# A minibinder against a RelE/ParE family toxin

A tyrosine on a strand is the only aromatic residue in this site on a bacterial type II toxin-antitoxin system RelE/ParE family toxin. Beside it lies a helical surface of hydrophobic and charged side chains.

Target: MTYQIEYTESAIDDIAYFKKYERVLIVTAIEEQLTYEPIREVRNRKPMGANALARWEVRVGKYRIFYDVEVLDRVVLIKAVGWKAHNTLYIRGKEYPL

Starting binder: METEEQRRARAKRDLRNAIIRDGAKNAREGLDLEFVEAGINFANDGDEASGEILYRYFYRNYEEARILTKEEVLELIKRNMALFFGRQ

Modelled complex:
């Protein structure tokens, strides 16, 4: 049971902020980890609370990928991509308050 | 009931996603040397022969590319290949 991965324009811009090798790593991880069971809660993948960037987060090393899932249509929508440093989330170099 | 404009918008979105997926895969693996070389030359220099190679690749492999105009497809390819094959 596979899901189609879609990217918002904003998420593409977030990805473009990273170095080229990081963009390849990030997109590879998205495709490998979210094509199957994107709504299964595991250690590196959890639902988000209210007022979050998206309903779900997956952690890939320092990277944080925020996504919504349309279960009926089998679509994963990538909403934002950032990184964590010193317990702070950054998106395109700006601190994002959690 | 999907309008023609809605169908075209969906095709653009779906093709963009396919370009991102195939671009990242080829940048990582490097097995399709023609794709990789064309990706580099088209993203960086707008090389017309390289654009043609990439256009034919997406035209053959994705119905979405057959719905859109060639100019629309080439613009999507150039913009999104730059993520993986562009300078920096």

The 88-residue binder meets the site mainly through helices 1 and 5. All structures and outcomes here are computed predictions, untested by experiment. Each mutant is made from and compared with the incumbent, the best design so far, and its replacements carry forward only if it takes over.

## Helix 5 and the target's helical face

Problem: Binder Phe84 rests against target Arg23, Val24 and Val27. Is predicted binding preserved, improved or reduced following Phe84 to Ile?

Solution: Greatly reduced. No reliable bound arrangement emerges, perhaps because a shorter, branched side chain cannot cover the patch as the flat ring does.

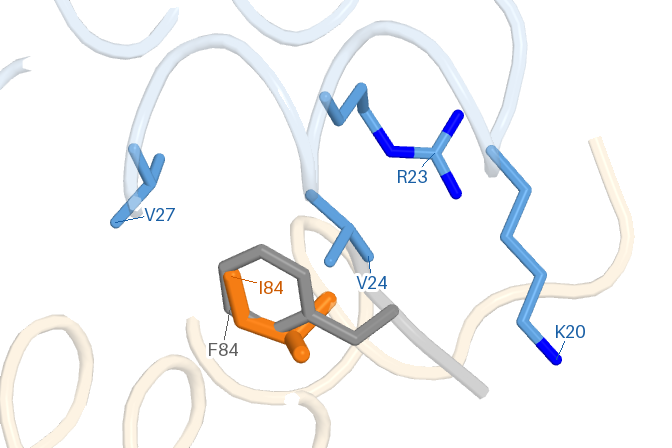
Phe84 to Ile, with the old side chain gray, the new one orange, and target Lys20, Arg23, Val24 and Val27 blue. Dashes in these pictures mark polar contacts in a single prediction; the text goes by what most predictions agree on, which may be fewer bonds.

Problem: Binder Leu83 touches target Ala16 and Arg23, with a backbone hydrogen bond to the latter. What is your best estimate of how Leu83 to Trp affects binding?

Solution: It weakens sharply, by this prediction. Trp keeps those contacts and adds target Ile12 and Ile15, so the contacts alone do not explain the loss. Its bulk may fit poorly.

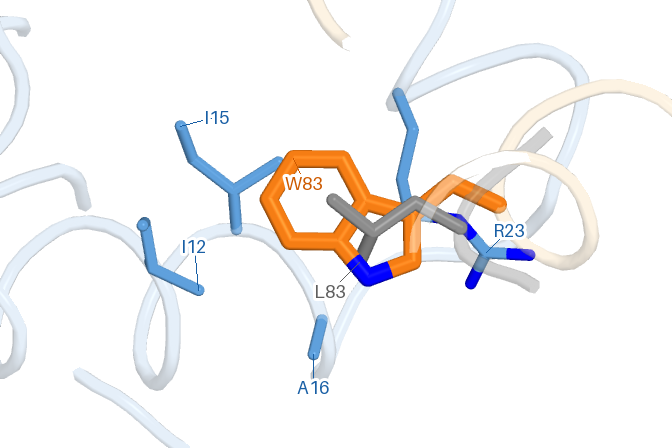
Leu83 to Trp, with target Ile12, Ile15, Ala16 and Arg23.

Problem: Binder Arg13 forms a salt bridge with target Glu6, and the backbone of loop residue Gly86 hydrogen-bonds to target Lys20. I'm considering ordering Arg13 to Asp with Gly86 to Thr. Should I expect better or worse binding?

Solution: Far worse; predicted binding drops. Asp13 sits near the like charge of target Glu9, and Thr86 only grazes target Lys20 and Arg23. Both original bonds are gone, so either replacement could be responsible.

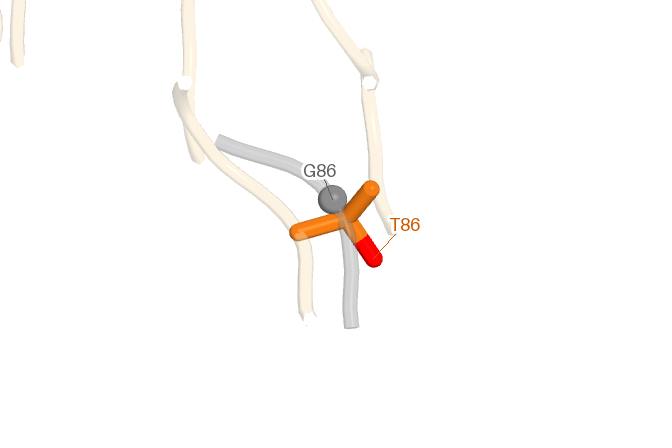
Gly86 to Thr, with no target residue near enough to draw.

Problem: Binder Ala82 just brushes target Arg23. What happens to predicted affinity when Ala82 to Asp is introduced?

Solution: It falls. Asp also just brushes that arginine, so the contacts offer no explanation. One possibility is that Asp supports the helix less well than Ala.

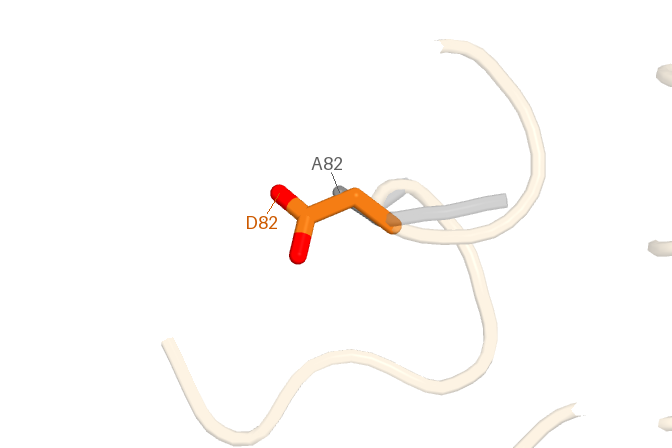
Ala82 to Asp, with no target residue within drawing range.

## Helices 1 and 5 around the target's valines

Problem: Binder Asn17 lies against target Glu6 and hydrogen-bonds to the backbone of target Tyr7, while binder Ala24 touches target Val27. Is predicted binding preserved, improved or reduced following Asn17 to Arg with Ala24 to Ile?

Solution: Severely reduced, and the binder's placement becomes uncertain. Both side chains grow, and either could crowd the interface.

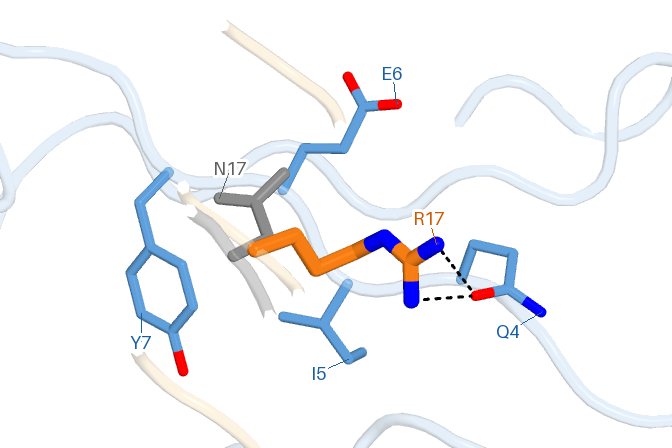
Asn17 to Arg, with target Gln4, Ile5, Glu6 and Tyr7.

Problem: Binder Arg28 leans on target Thr28, and binder Leu83 on target Ala16 and Arg23. Would you estimate that Arg28 to Ser with Leu83 to Phe strengthens, weakens or preserves binding?

Solution: Weakens, by this computed estimate. Ser28 scarcely reaches target Val24 and Thr28, although Phe83 adds target Ile12 and Ile15 and binder Ala27 meets target Val24. Lost packing at 28 or extra bulk at 83 may outweigh those additions.

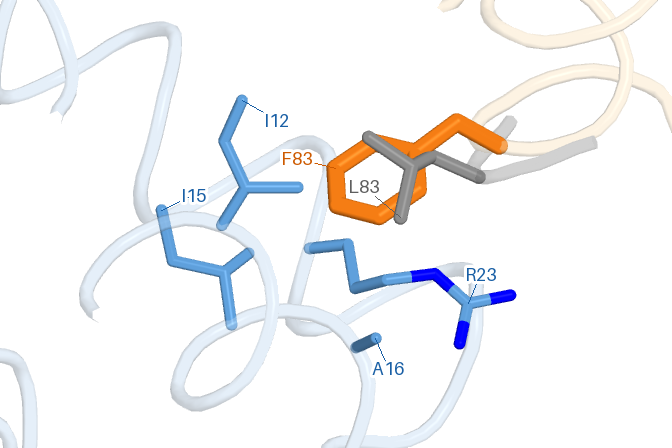
Leu83 to Phe, with target Ile12, Ile15, Ala16 and Arg23.

Problem: I'm weighing Arg28 to Lys alone, at the binder position touching target Thr28. Is it expected to bind better or worse?

Solution: Better; predicted binding improves, and this mutant becomes the incumbent. Lys28 lies across target Val24 and Thr28 and forms a salt bridge with target Glu32, while binder Ala27 meets target Val24. The charge pair may help in this setting.

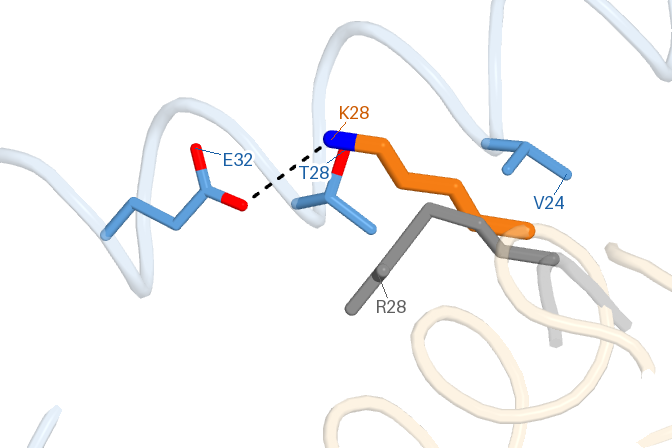
Arg28 to Lys, with target Val24, Thr28 and Glu32.

Problem: Binder Lys25 grazes target Thr28, and binder Phe84 covers target Arg23, Val24 and Val27. What happens to modelled affinity with Lys25 to His and Phe84 to His?

Solution: It falls steeply, leaving no dependable complex. A polar ring on the hydrophobic valines is a plausible cause, though the two replacements are not separated.

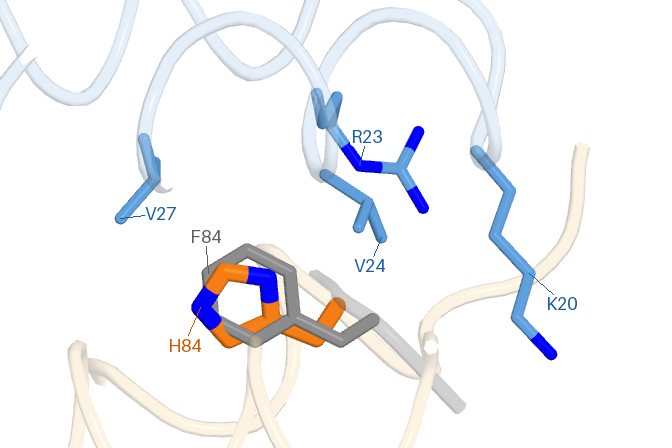
Phe84 to His, with target Lys20, Arg23, Val24 and Val27.

Problem: Binder Ala24 sits against target Val27. Is predicted binding preserved, improved or reduced following Ala24 to Ile alone?

Solution: Greatly reduced, with no clear binding position. This replacement is damaging even without Arg17, probably because the helices approach too closely to admit Ile.

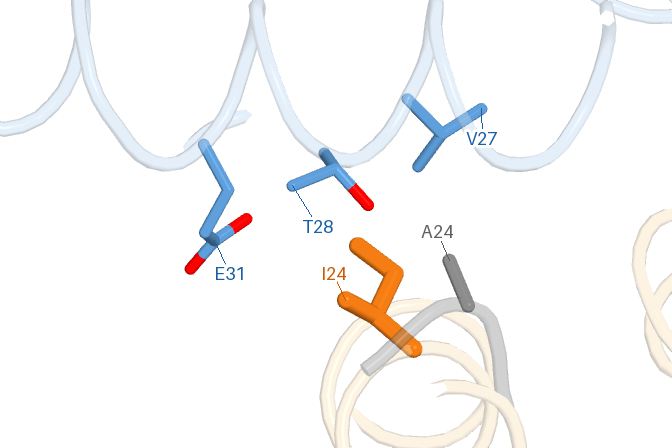
Ala24 to Ile, with target Val27, Thr28 and Glu31.

Problem: The binder's Phe84 ring spans target Arg23, Val24 and Val27. What is your best estimate for binding after Phe84 to Tyr?

Solution: It weakens greatly, by this prediction, and the binder cannot be placed with confidence. Tyr adds only a hydroxyl, which suggests that the patch lacks either room or a hydrogen-bond partner for it.

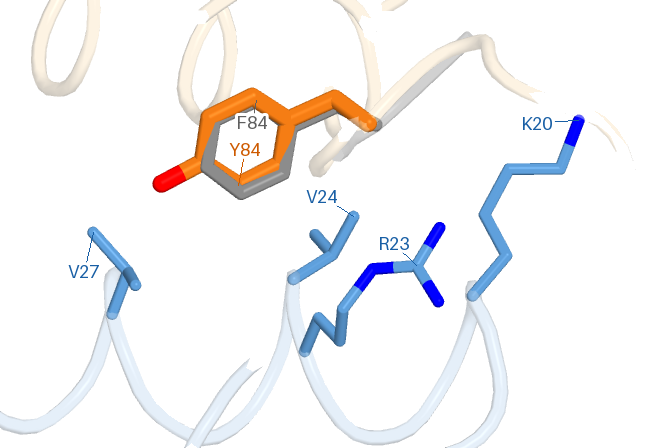
Phe84 to Tyr, with target Lys20, Arg23, Val24 and Val27.

## The target's strand and neighbouring helices

Problem: Binder Asn17 hydrogen-bonds to the backbone of target Tyr7, while binder Glu64, on helix 4, makes no lasting target contact. If I order Asn17 to Gly with Glu64 to Ala, should I expect better or worse binding?

Solution: Better, as predicted, and both replacements join Lys28 in the incumbent. Gly17 only skims target Ile5 and Tyr7, and Ala64 stays out of steady contact. Binder Leu83 gains target Ile12, while binder Ala27 loses target Val24. Gly may let the helix settle differently against the strand, but neither replacement can be credited alone.

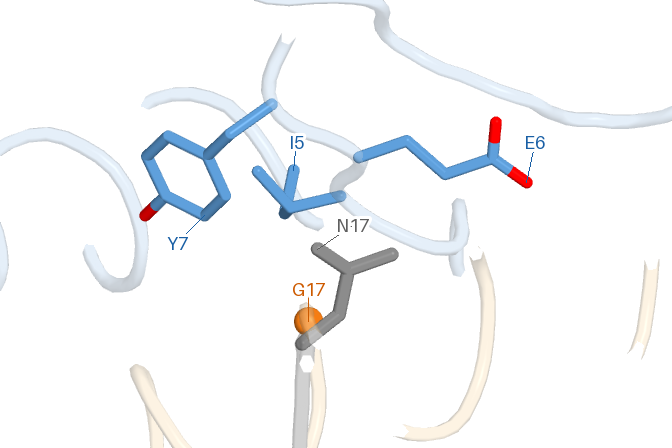
Asn17 to Gly, with target Ile5, Glu6 and Tyr7.

Problem: The methyl group of binder Ala24 meets target Val27. What happens to computed affinity when Ala24 to Glu is introduced?

Solution: It falls sharply, and no trustworthy complex results. As with Ile, size is the likely obstacle, here perhaps compounded by burying a charge.

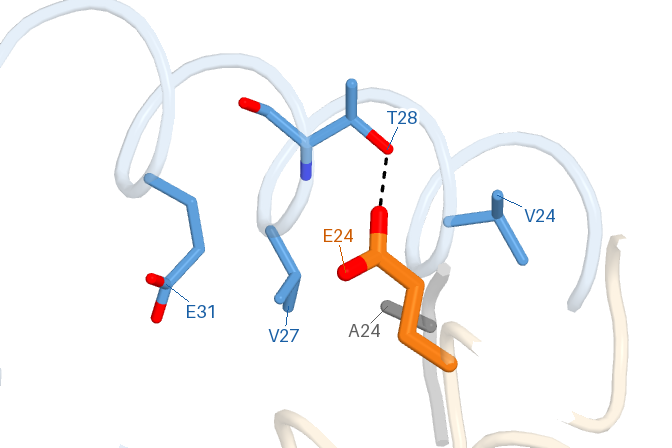
Ala24 to Glu, with target Val24, Val27, Thr28 and Glu31.

Problem: Binder Arg13 lies against target Glu6 in a salt bridge, and binder Leu83 touches target Ile12, Ala16 and Arg23. Is predicted binding preserved, improved or reduced following Arg13 to Lys with Leu83 to Tyr?

Solution: Much reduced. Lys13 hardly reaches Glu6, and Tyr83 stops packing against Arg23, though its other contacts and backbone hydrogen bond remain. The lost salt bridge, the bulky ring or both may be at fault.

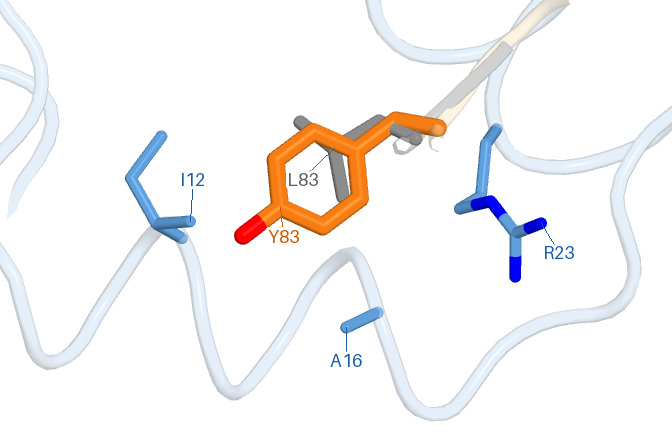
Leu83 to Tyr, with target Ile12, Ala16 and Arg23.

Problem: Binder Leu83 nestles among target Ile12, Ala16 and Arg23. Would you estimate that Leu83 to Asp strengthens, weakens or preserves binding?

Solution: Weakens it drastically, by this prediction, with no convincing bound structure. Despite the nearby arginine, the spot seems too hydrophobic for a short, charged side chain.

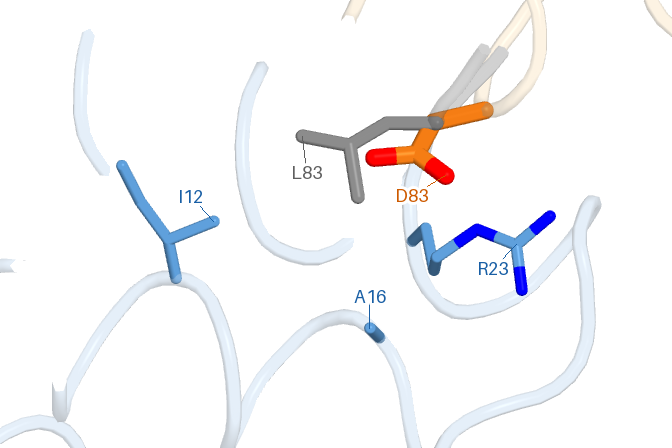
Leu83 to Asp, with target Ile12, Ala16 and Arg23.

## Along helix 1

Problem: Binder Lys28 touches target Val24 and Thr28 and pairs with target Glu32. I'm considering the reversal, Lys28 to Arg. Is it expected to bind better or worse?

Solution: Neither; predicted binding is about the same, and Lys stays. Arg keeps the packing and trades the salt bridge for a hydrogen bond to Thr28. The earlier advantage of Lys apparently depends on the rest of the binder.

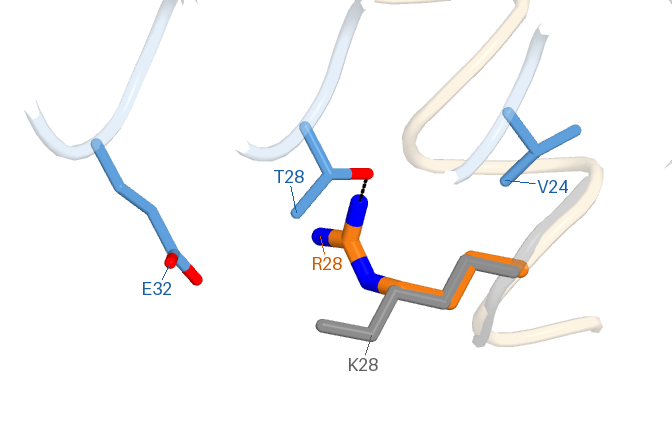
Lys28 to Arg, with target Val24, Thr28 and Glu32.

Problem: Binder Ile20 fits among target Tyr7, Ile12 and Val27. What happens to predicted affinity when Ile20 to Thr is introduced?

Solution: It falls a long way. Thr retains Tyr7 and Val27 but loses Ile12. Being smaller and more polar, it probably leaves this hydrophobic cluster underfilled.

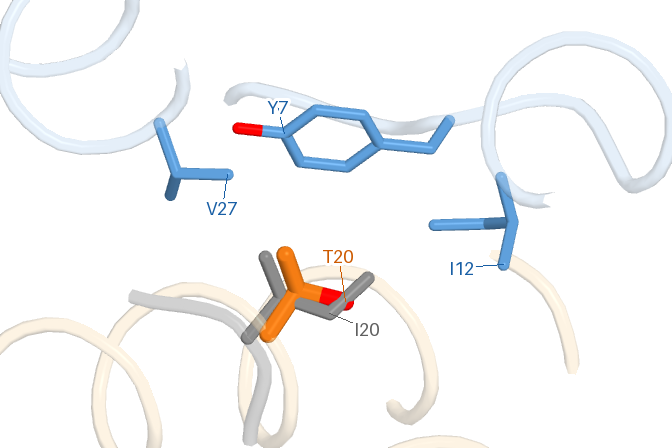
Ile20 to Thr, with target Tyr7, Ile12 and Val27.

Problem: Binder Asp14 sits close to target Glu6, which is also negative. Is predicted binding preserved, improved or reduced following Asp14 to Pro?

Solution: Improved, making this mutant the incumbent. Pro14 rests against Glu6, and binder Arg13 gains contact with target Leu77. Relief of charge repulsion may outweigh proline's usual cost in a helix.

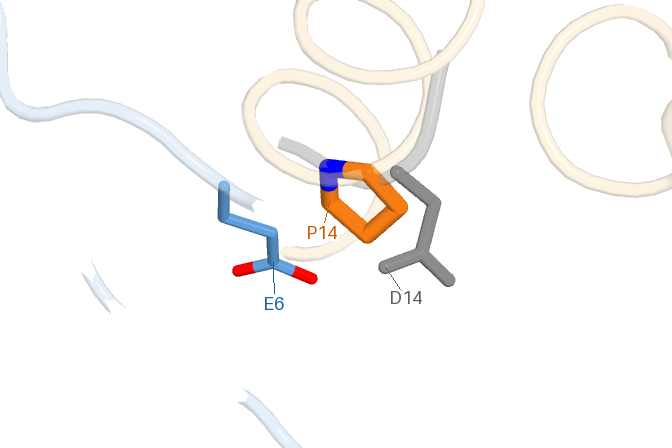
Asp14 to Pro, with target Glu6.

## The whole interface

The best design overall carries Asp14 to Pro, Asn17 to Gly, Arg28 to Lys and Glu64 to Ala. It is predicted to bind far better than the start, with a confidently modelled interface.

Final binder: METEEQRRARAKRPLRGAIIRDGAKNAKEGLDLEFVEAGINFANDGDEASGEILYRYFYRNYEAARILTKEEVLELIKRNMALFFGRQ

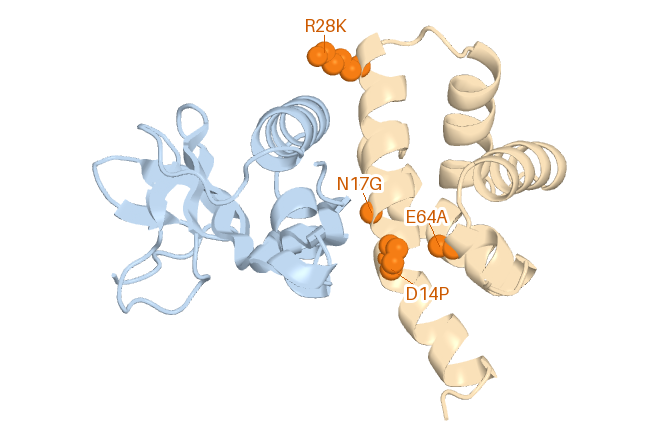
The final complex, with the target pale blue, the binder pale orange and side chains that differ from the start as orange spheres.

The predictions favor a closely fitted hydrophobic centre. That means binder Ile20 against target Tyr7, Ile12 and Val27, a small Ala24 against target Val27, Leu83 against target Ala16 and Arg23, and Phe84 across target Arg23, Val24 and Val27.

Around it, the favored design sets positive side chains beside acidic ones: binder Arg13 pairs with target Glu6, Arg16 pairs with target Glu9, and Arg21 touches target Glu31. Binder Gly86 offers a backbone hydrogen bond to target Lys20. Position 28 suits Lys or Arg lying over target Val24 and Thr28, and the salt bridge to target Glu32 is absent from the final model. Facing the strand, the predictions favor uncharged Pro14 and accommodate Gly17, which is tried only alongside Ala64.

They argue against enlarging binder Ala24, making Ile20 smaller and polar, putting aromatic rings at 83, or placing Asp at 14, 82 or 83. At 84, even a relative as close as Tyr is predicted to be a poor substitute for Phe.